# A minibinder against a peptidyl-prolyl cis-trans isomerase

The starting design was an 84-residue minibinder that rested its third and fourth helices against a peptidyl-prolyl cis-trans isomerase. Every structure and binding outcome described here was computed, and none was measured.

Target sequence: MAKEASGNVYFDVYANEESLGRIVMKLEDDIVPKTAKNFRTLCERPKGEGYKGSTFHRIIPGFMVQGGDYTAHNGTGGRSIYGEKFPDENFELKHTKEGILSMANCGAHTNGSQFFITLGKTQWLDEKHVVFGEVVEGMDVVHKIAKYGSESGQVKKGYRIEIRDCGVLGSN

Starting binder sequence: MKKKFTEKQKEKLEELLEEFGVDEEVEDFIEDFHELFPEGTDMDVELASALDLLVEPDDPEDYEDAAKILFIFVRAVRKAKRKR

This is the structural model for those sequences.
């Protein structure tokens, strides 16, 4: 039977062994179905095969928090459920405020699994990065994550900011 | 082809470096930037995108927002250079 693929997704985030809390995100299945499916599916996969156990590896306070490199854990890896990379689906949604969920990339049509959550309006990324959702609960957790970053994006020495658990809400 | 900054992007970056009080030629800054963030990375794309907005801003808010992020990048490069 069809899964509840349109349900919101969550991350339970830790700084080392200390819980920072839960982030809940709404995905825009009607506007960007392929991009939303990729993200939701990676939230459901077991540790090592999706976002579970992966980290926020690039964190720039005042800009965004970035994660989703579940293969190399440093920004050089990750892959989509469709293959290594998939095309920019569309640019209908914009980077209008904090809490926007958008795909990281290294140029046109290079979407894999890496994503970022904005800490403010980032309109210079419009038409360059595919927006596919937004934080609906736990923006305070995103702000806690931001405190572990730096202007270069390097995470505070001695800390690992981990998505300890993730999944789809209402999947039962 | 690897991503390159346009002449307009370089001119805007030069203006910003002067505005921020950074005594460094634009080409040297780009070289230092790429030592910290290799060409073709997401930082390279993000810097170019912010510069594009400053070349043709629609309103003052766009200018201020892009300038803030560019200042963060400039500070990151300068800090990395000092730690070498």
């Amino acid at each position: 039977m069809a899964k509840e693929a349109s349900g919101n997704v969550y991350f339970d985030v830790y700084a080392n062994e200390e819980s920072l809390g839960r982030i809940v995100m709404k995905l825009e299945d009607d506007i960007v179905p392929k991009t939303a499916k990729n993200f939701r599916t990676l939230c459901e996969r077991p540790k090592g095969e999706g976002y579970k156990g992966s980290t926020f590896h690039r964190i720039i306070p005042g800009f965004m928090v970035q994660g989703g490199d579940y293969t190399a854990h440093n920004g050089t890896g990750g892959r989509s459920i469709y293959g290594e990379k998939f095309p920019d689906e569309n640019f209908e949604l914009k980077h209008t405020k904090e809490g926007i969920l958008s795909m990281a990339n290294c140029g046109a049509h290079t979407n894999g699994s890496q994503f970022f959550i904005t800490l403010g309006k980032t309109q210079w990324l419009d038409e360059k990065h595919v927006v596919f959702g937004e934080v609906v609960e736990g923006m305070d957790v995103v702000h806690k994550i931001a405190k572990y970053g730096s202007e270069s994006g390097q995470v505070k020495k001695g800390y690992r900011i981990e998505i300890r658990d993730c999944g789809v809400l209402g999947s039962n | 082809m690897k991503k390159k900054f346009t002449e307009k992007q370089k001119e805007k970056l030069e203006e910003l470096l002067e505005e921020f009080g950074v005594d460094e030629e634009v080409e040297d800054f780009i070289e230092d930037f790429h030592e910290l963030f290799p060409e073709g990375t997401d930082m390279d794309v993000e810097l170019a995108s912010a510069l594009d907005l400053l070349v043709e801003p629609d309103d003052p808010e766009d200018y201020e927002d892009a300038a803030k992020i560019l200042f963060i990048f400039v500070r990151a490069v300068r800090k990395a250079k000092r730690k070498r």

On helix 3 of the binder, Asp42 and Glu46 formed salt bridges with the target's Arg58, while Ser49, Ala50 and Leu53 gathered around the target's Trp124. The binder's Asp52 paired with the target's Lys128. On helix 4, Asp62 and Asp65 hydrogen-bonded to the target's Gln123, and Ile69 lay against the target's Phe63 and Trp124. Farther along that helix, Ile72, Arg75, Ala76 and Lys79 met the target loop that carries Glu151 and Ser152.

Each variant was made from the best design so far and compared with it.

## Around the target's Trp124

With the binder's Ser49 edited to Glu, predicted affinity decreased relative to the starting design. This helix 3 serine had touched the target's Trp124 and hydrogen-bonded to its Lys128. A glutamate might seem a natural partner for that lysine, but it is longer and more costly to shield from water, so the site may have suited a small, neutral side chain. The variant could not be placed reliably on the target, which left that explanation an inference. Ser49 was kept.

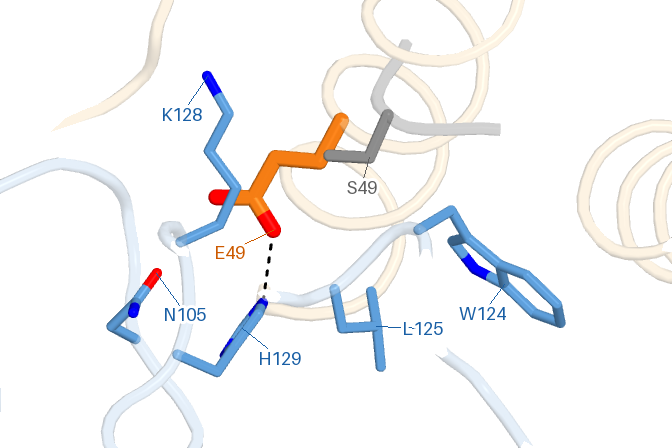
The Ser49 to Glu edit near the target's Trp124 and Lys128, with the old side chain in gray, the new one in orange and target residues in blue. The close-ups each come from a single predicted structure, whose polar contacts are dashed; the text goes by what most predictions agree on, which may be fewer bonds.

When the binder took on Asp65 to Thr, its engagement with the target was predicted to be impaired. From helix 4, the aspartate had rested against the target's Gln123 and formed a hydrogen bond with it. Threonine can also hydrogen-bond, but it has less reach and branches close to the backbone, which helices tolerate less well. Either feature could have mattered, although the modelled complex was too uncertain to show the new contacts. The edit was dropped.

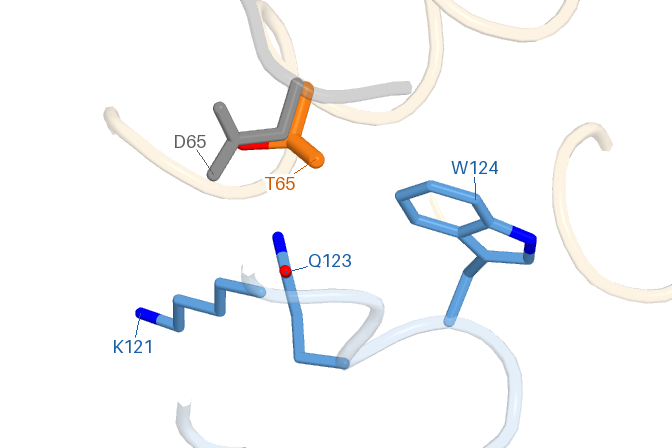
The Asp65 to Thr edit, with the target's Lys121, Gln123 and Trp124.

For the Ala50 to Gly variant, computed binding was weaker than that of the starting design. The methyl group of this helix 3 alanine had lain against the ring of the target's Trp124. Glycine offers no side chain for such a contact and also makes a helix more flexible. No dependable arrangement of the two proteins emerged, so lost packing and a looser helix both remained plausible causes. The starting design was still the best design so far.

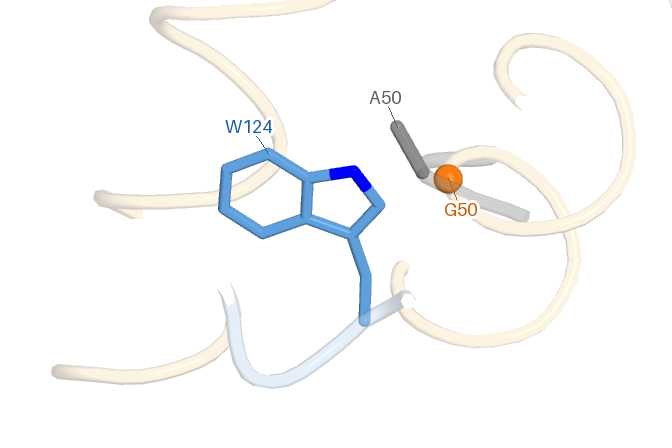
The Ala50 to Gly edit beside the target's Trp124.

## Along both helices, facing the target's Glu151, Trp124 and Arg58

Following the edit of the binder's Arg75 to Leu, predicted affinity increased greatly over the starting design. The arginine, on helix 4, had both packed against the target's Glu151 and formed a salt bridge with it. Leucine kept the packing and gave up the charge pair. Elsewhere, the binder's Lys79 gained packing against the same glutamate, and the binder's Val45 lost its contact with the target's Cys106.

Leucine sits comfortably in helices and can lie along the carbon portion of a glutamate side chain. Even so, these modest contact changes did not explain so large a gain. Leu75 was carried forward.

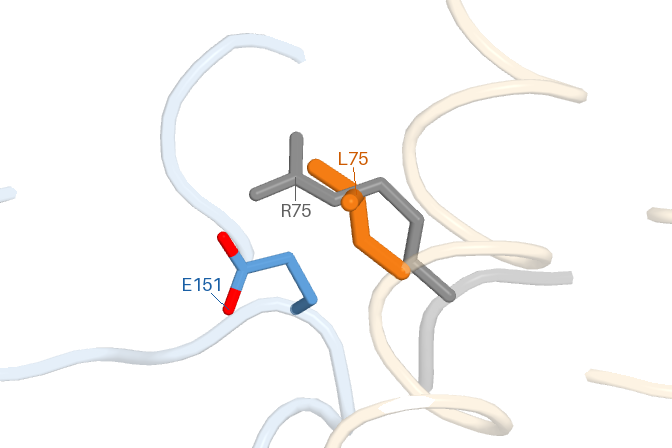
The Arg75 to Leu edit beside the target's Glu151.

Once the binder took on Ala66 to Lys, its modelled engagement was severely impaired compared with the best design so far. This helix 4 alanine had only grazed the target's Trp124, and the variant gave no trustworthy picture of where the lysine would go. A long, charged side chain may have crowded the tryptophan or been partly buried without a partner. A residue that makes little contact does not necessarily have spare room around it. Ala66 stayed.

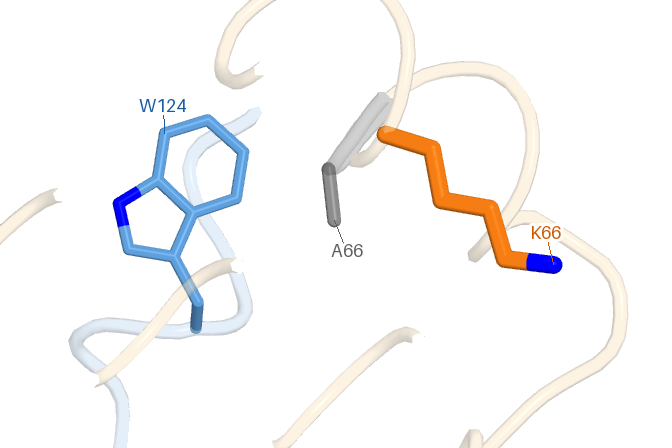
The Ala66 to Lys variant laid onto the earlier design's pose, with the target's Trp124.

The Asp42 to Pro variant was predicted to bind far more weakly than the best design so far. The binder's Asp42 had tied helix 3 to the target's strands, packing and forming a salt bridge with Arg58 and hydrogen-bonding to Gln66. Proline's side chain can make neither polar interaction, and its ring restricts the backbone. With the variant's placement unresolved, the loss of those partners could not be separated from a possible distortion of the helix. The aspartate was retained.

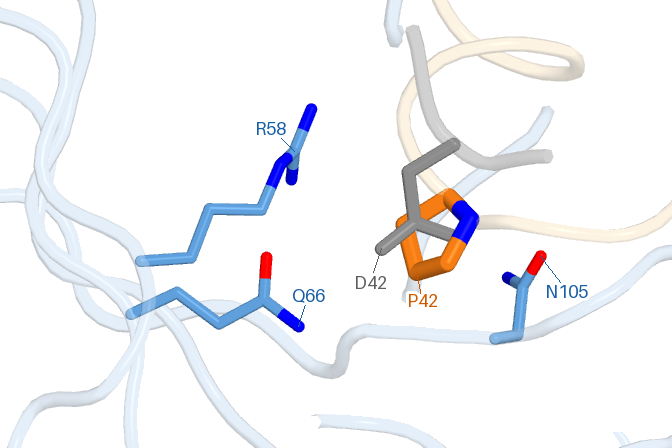
The Asp42 to Pro edit, with the target's Arg58, Gln66 and Asn105.

After the binder's Leu75 was edited to Tyr, computed affinity fell sharply from that of the best design so far. Leucine had lain against the target's Glu151, whereas the tyrosine variant had no well-defined position on the target. Both leucine and the flexible arginine had been accommodated here, which suggested that a broad, rigid ring fitted poorly against this loop. Leu75 remained in place.

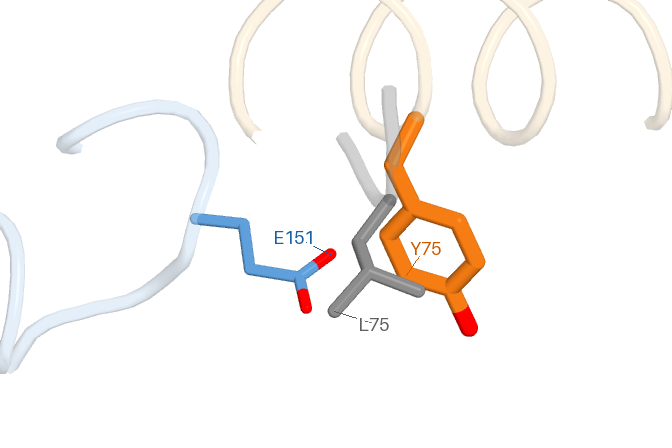
The Leu75 to Tyr edit next to the target's Glu151.

With Met43 to Tyr in the binder, engagement was predicted to be greatly impaired. In the best design so far, this helix 3 methionine touched the target's Ile60, on a strand, and its Ser152, in a loop. Methionine is slender and can bend to follow an uneven surface. Tyrosine may have been too bulky and stiff for the same space, though its contacts could not be established. The edit was not kept.

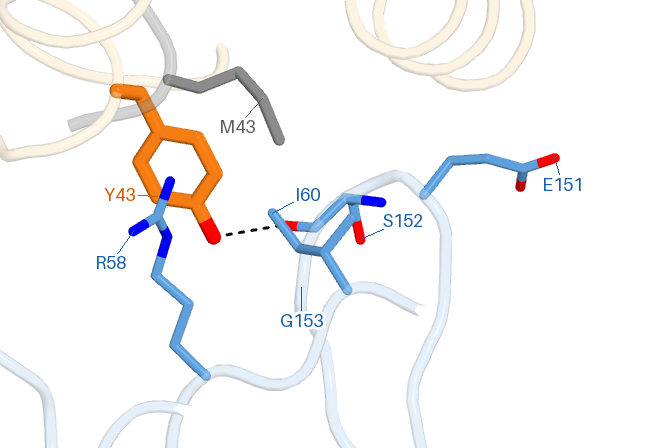
The Met43 to Tyr edit among the target's Arg58, Ile60, Glu151 and Ser152.

For the Glu46 to Leu variant, modelled binding was much weaker than that of the best design so far. The binder's Glu46 had done two jobs from helix 3, forming a salt bridge with the target's Arg58 and packing against its Phe63. Leucine could in principle suit the aromatic ring, but it offers nothing to the arginine's positive charge. The lost charge pair was therefore a reasonable explanation, although no reliable complex was available to confirm it. Glu46 was kept.

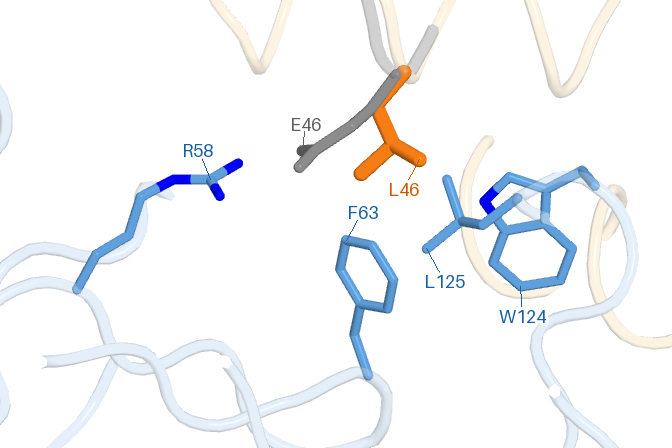
The Glu46 to Leu variant laid onto the earlier design's pose, with the target's Arg58, Phe63, Trp124 and Leu125.

Predicted affinity dropped far below that of the best design so far following the edit of the binder's Ile72 to Arg. The isoleucine, on helix 4, had nestled against the target's Gly62 and Glu151. An arginine might have paired with that glutamate, but the prediction settled on no convincing arrangement. Because glycine lets a neighbor come close to the backbone, this spot probably favored compact nonpolar packing over a long, charged group. Ile72 stayed.

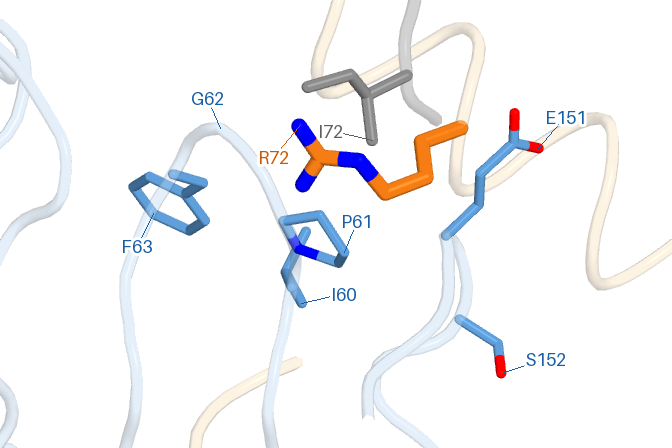
The Ile72 to Arg edit, with the target's Ile60, Gly62, Phe63 and Glu151.

## The target helix bearing Gln123 and Trp124

When the binder took on Asp62 to Asn, its computed engagement was heavily impaired relative to the best design so far. The helix 4 aspartate had packed against the target's Gln123 and hydrogen-bonded to it, and asparagine did both as well. These contacts thus did not explain the result. The two side chains are similar in shape but differ in charge, so weaker attraction to the target's nearby Lys121 was one possibility. Asp62 was retained.

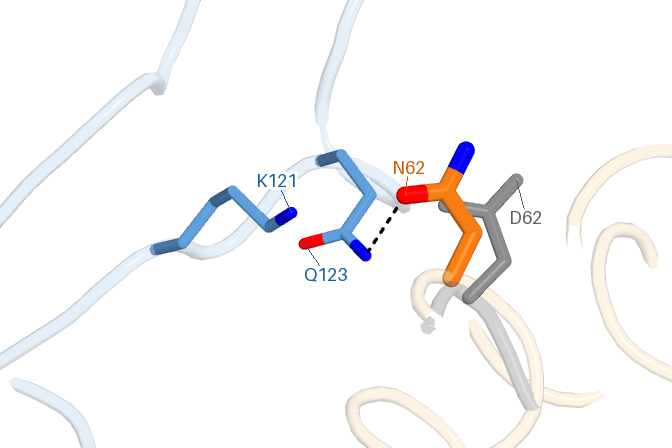
The Asp62 to Asn edit beside the target's Lys121 and Gln123.

The Ala50 to Ile variant was predicted to bind more strongly than the best design so far. In that design, the binder's Ala50 made only a glancing contact with the target's Trp124. Isoleucine packed against the tryptophan, and the binder's Ala66 now did so too. Together with the earlier glycine result, this suggested that position 50 benefited from more nonpolar surface against the broad indole ring. Ile50 was carried forward alongside Leu75.

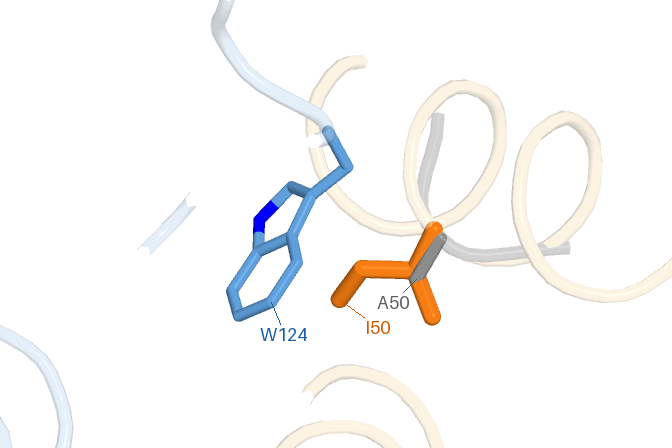
The Ala50 to Ile edit beside the target's Trp124.

With the binder's Ile69 edited to Pro, expected affinity decreased steeply from that of the best design so far. The isoleucine had spanned two aromatic target residues, Phe63 and Trp124. Proline has less reach and lacks the backbone amide hydrogen needed within a helix, so it may have both removed that packing and bent helix 4. The variant's position was too uncertain to distinguish these effects, and the edit was set aside.

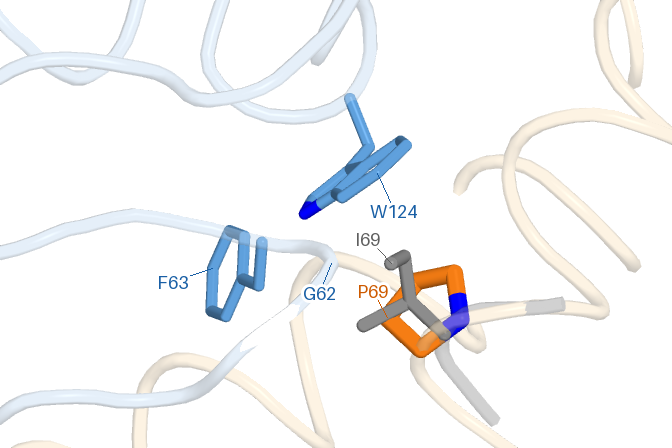
The Ile69 to Pro edit, with the target's Gly62, Phe63 and Trp124.

## The target loops at Cys106 and Glu151

Once the binder took on Val45 to Arg, its engagement was predicted to be enhanced. In the best design so far, this helix 3 valine had no consistent contact with the target. Arginine reached a target loop, where it hydrogen-bonded to the backbone of Asn105 and lay against Cys106. Its length and hydrogen-bond donors probably suited this site, since loops often leave backbone carbonyl groups available. Arg45 was carried forward with Ile50 and Leu75.

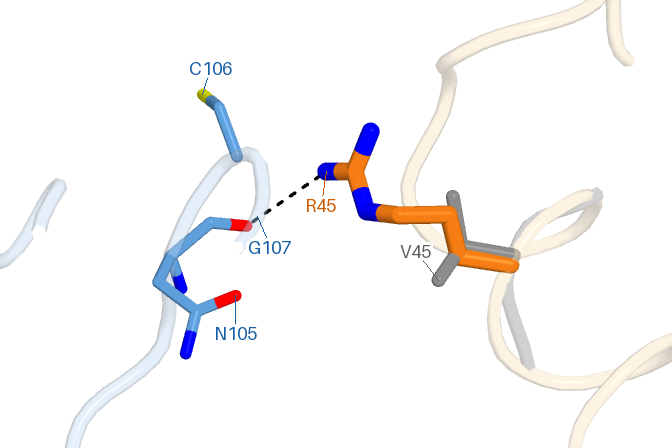
The Val45 to Arg edit near the target's Asn105, Cys106 and Gly107.

For the Leu75 to Arg variant, predicted binding was about on par with that of the best design so far. The edit restored the binder's starting residue and exchanged leucine's packing against the target's Glu151 for a salt bridge with it. Leucine's large earlier advantage was therefore not seen in a binder that also had Ile50 and Arg45. The better-supported interface may have depended less on position 75, but the contacts did not settle this. A comparison between two residues can change with the design in which it is made. Leu75 was kept.

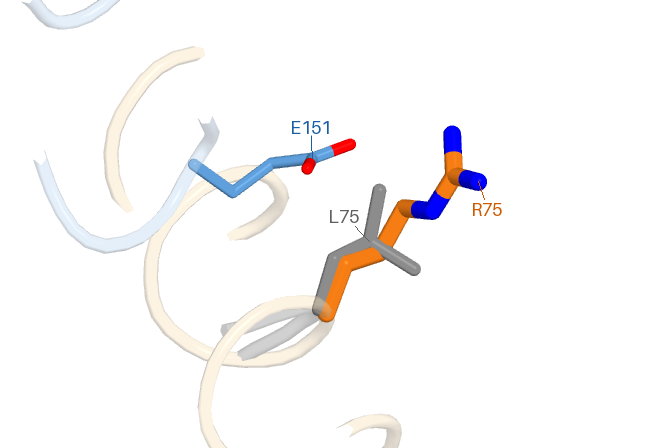
The Leu75 to Arg edit next to the target's Glu151.

## The whole interface

The best design overall combined Val45 to Arg, Ala50 to Ile and Arg75 to Leu. It was predicted to bind far better than the starting design, and its interface was modelled with confidence.

Final binder sequence: MKKKFTEKQKEKLEELLEEFGVDEEVEDFIEDFHELFPEGTDMDRELASILDLLVEPDDPEDYEDAAKILFIFVLAVRKAKRKR

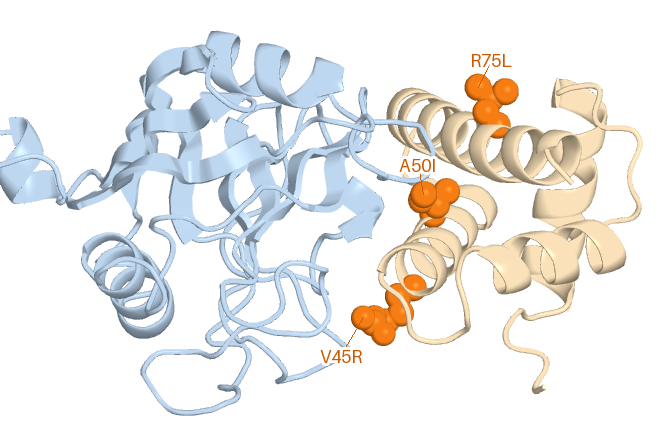
The whole final complex, with the target in pale blue, the binder in pale orange and the side chains that differ from the start as orange spheres.

Against this target, the predictions favored a nonpolar center with well-matched polar groups around it. At the center, the binder's Ile50, Leu53, Ala66 and Ile69 covered the target's Trp124, while the binder's Ile69 and Phe73 met the target's Phe63. Size preferences were local: binder position 50 did best with the larger isoleucine, whereas positions 49 and 66 did better with small residues than with the long, charged ones tried. Flexible methionine at binder position 43 and nonpolar isoleucine at 72 were also preferred.

Around that center, the predictions favored acidic side chains at binder positions 42 and 46 for the target's Arg58, and aspartates at 62 and 65 for the target's Gln123, with the binder's Asp62 also pairing with the target's Lys121. A long hydrogen-bond donor at binder position 45 reached the backbone of the target's Asn105. Binder position 75 accepted leucine or arginine in the final setting. The binder's Asp52 and Lys79 supplied further salt bridges, but like Leu53 and Phe73 they were never varied.

The predictions argued against putting proline at binder positions 42 or 69, glycine at 50, or tyrosine at 43 or 75. They also disfavored neutralizing the acids at 42, 46, 62 and 65, and adding a charge at 49 or 72 merely because the target offered an opposite charge nearby.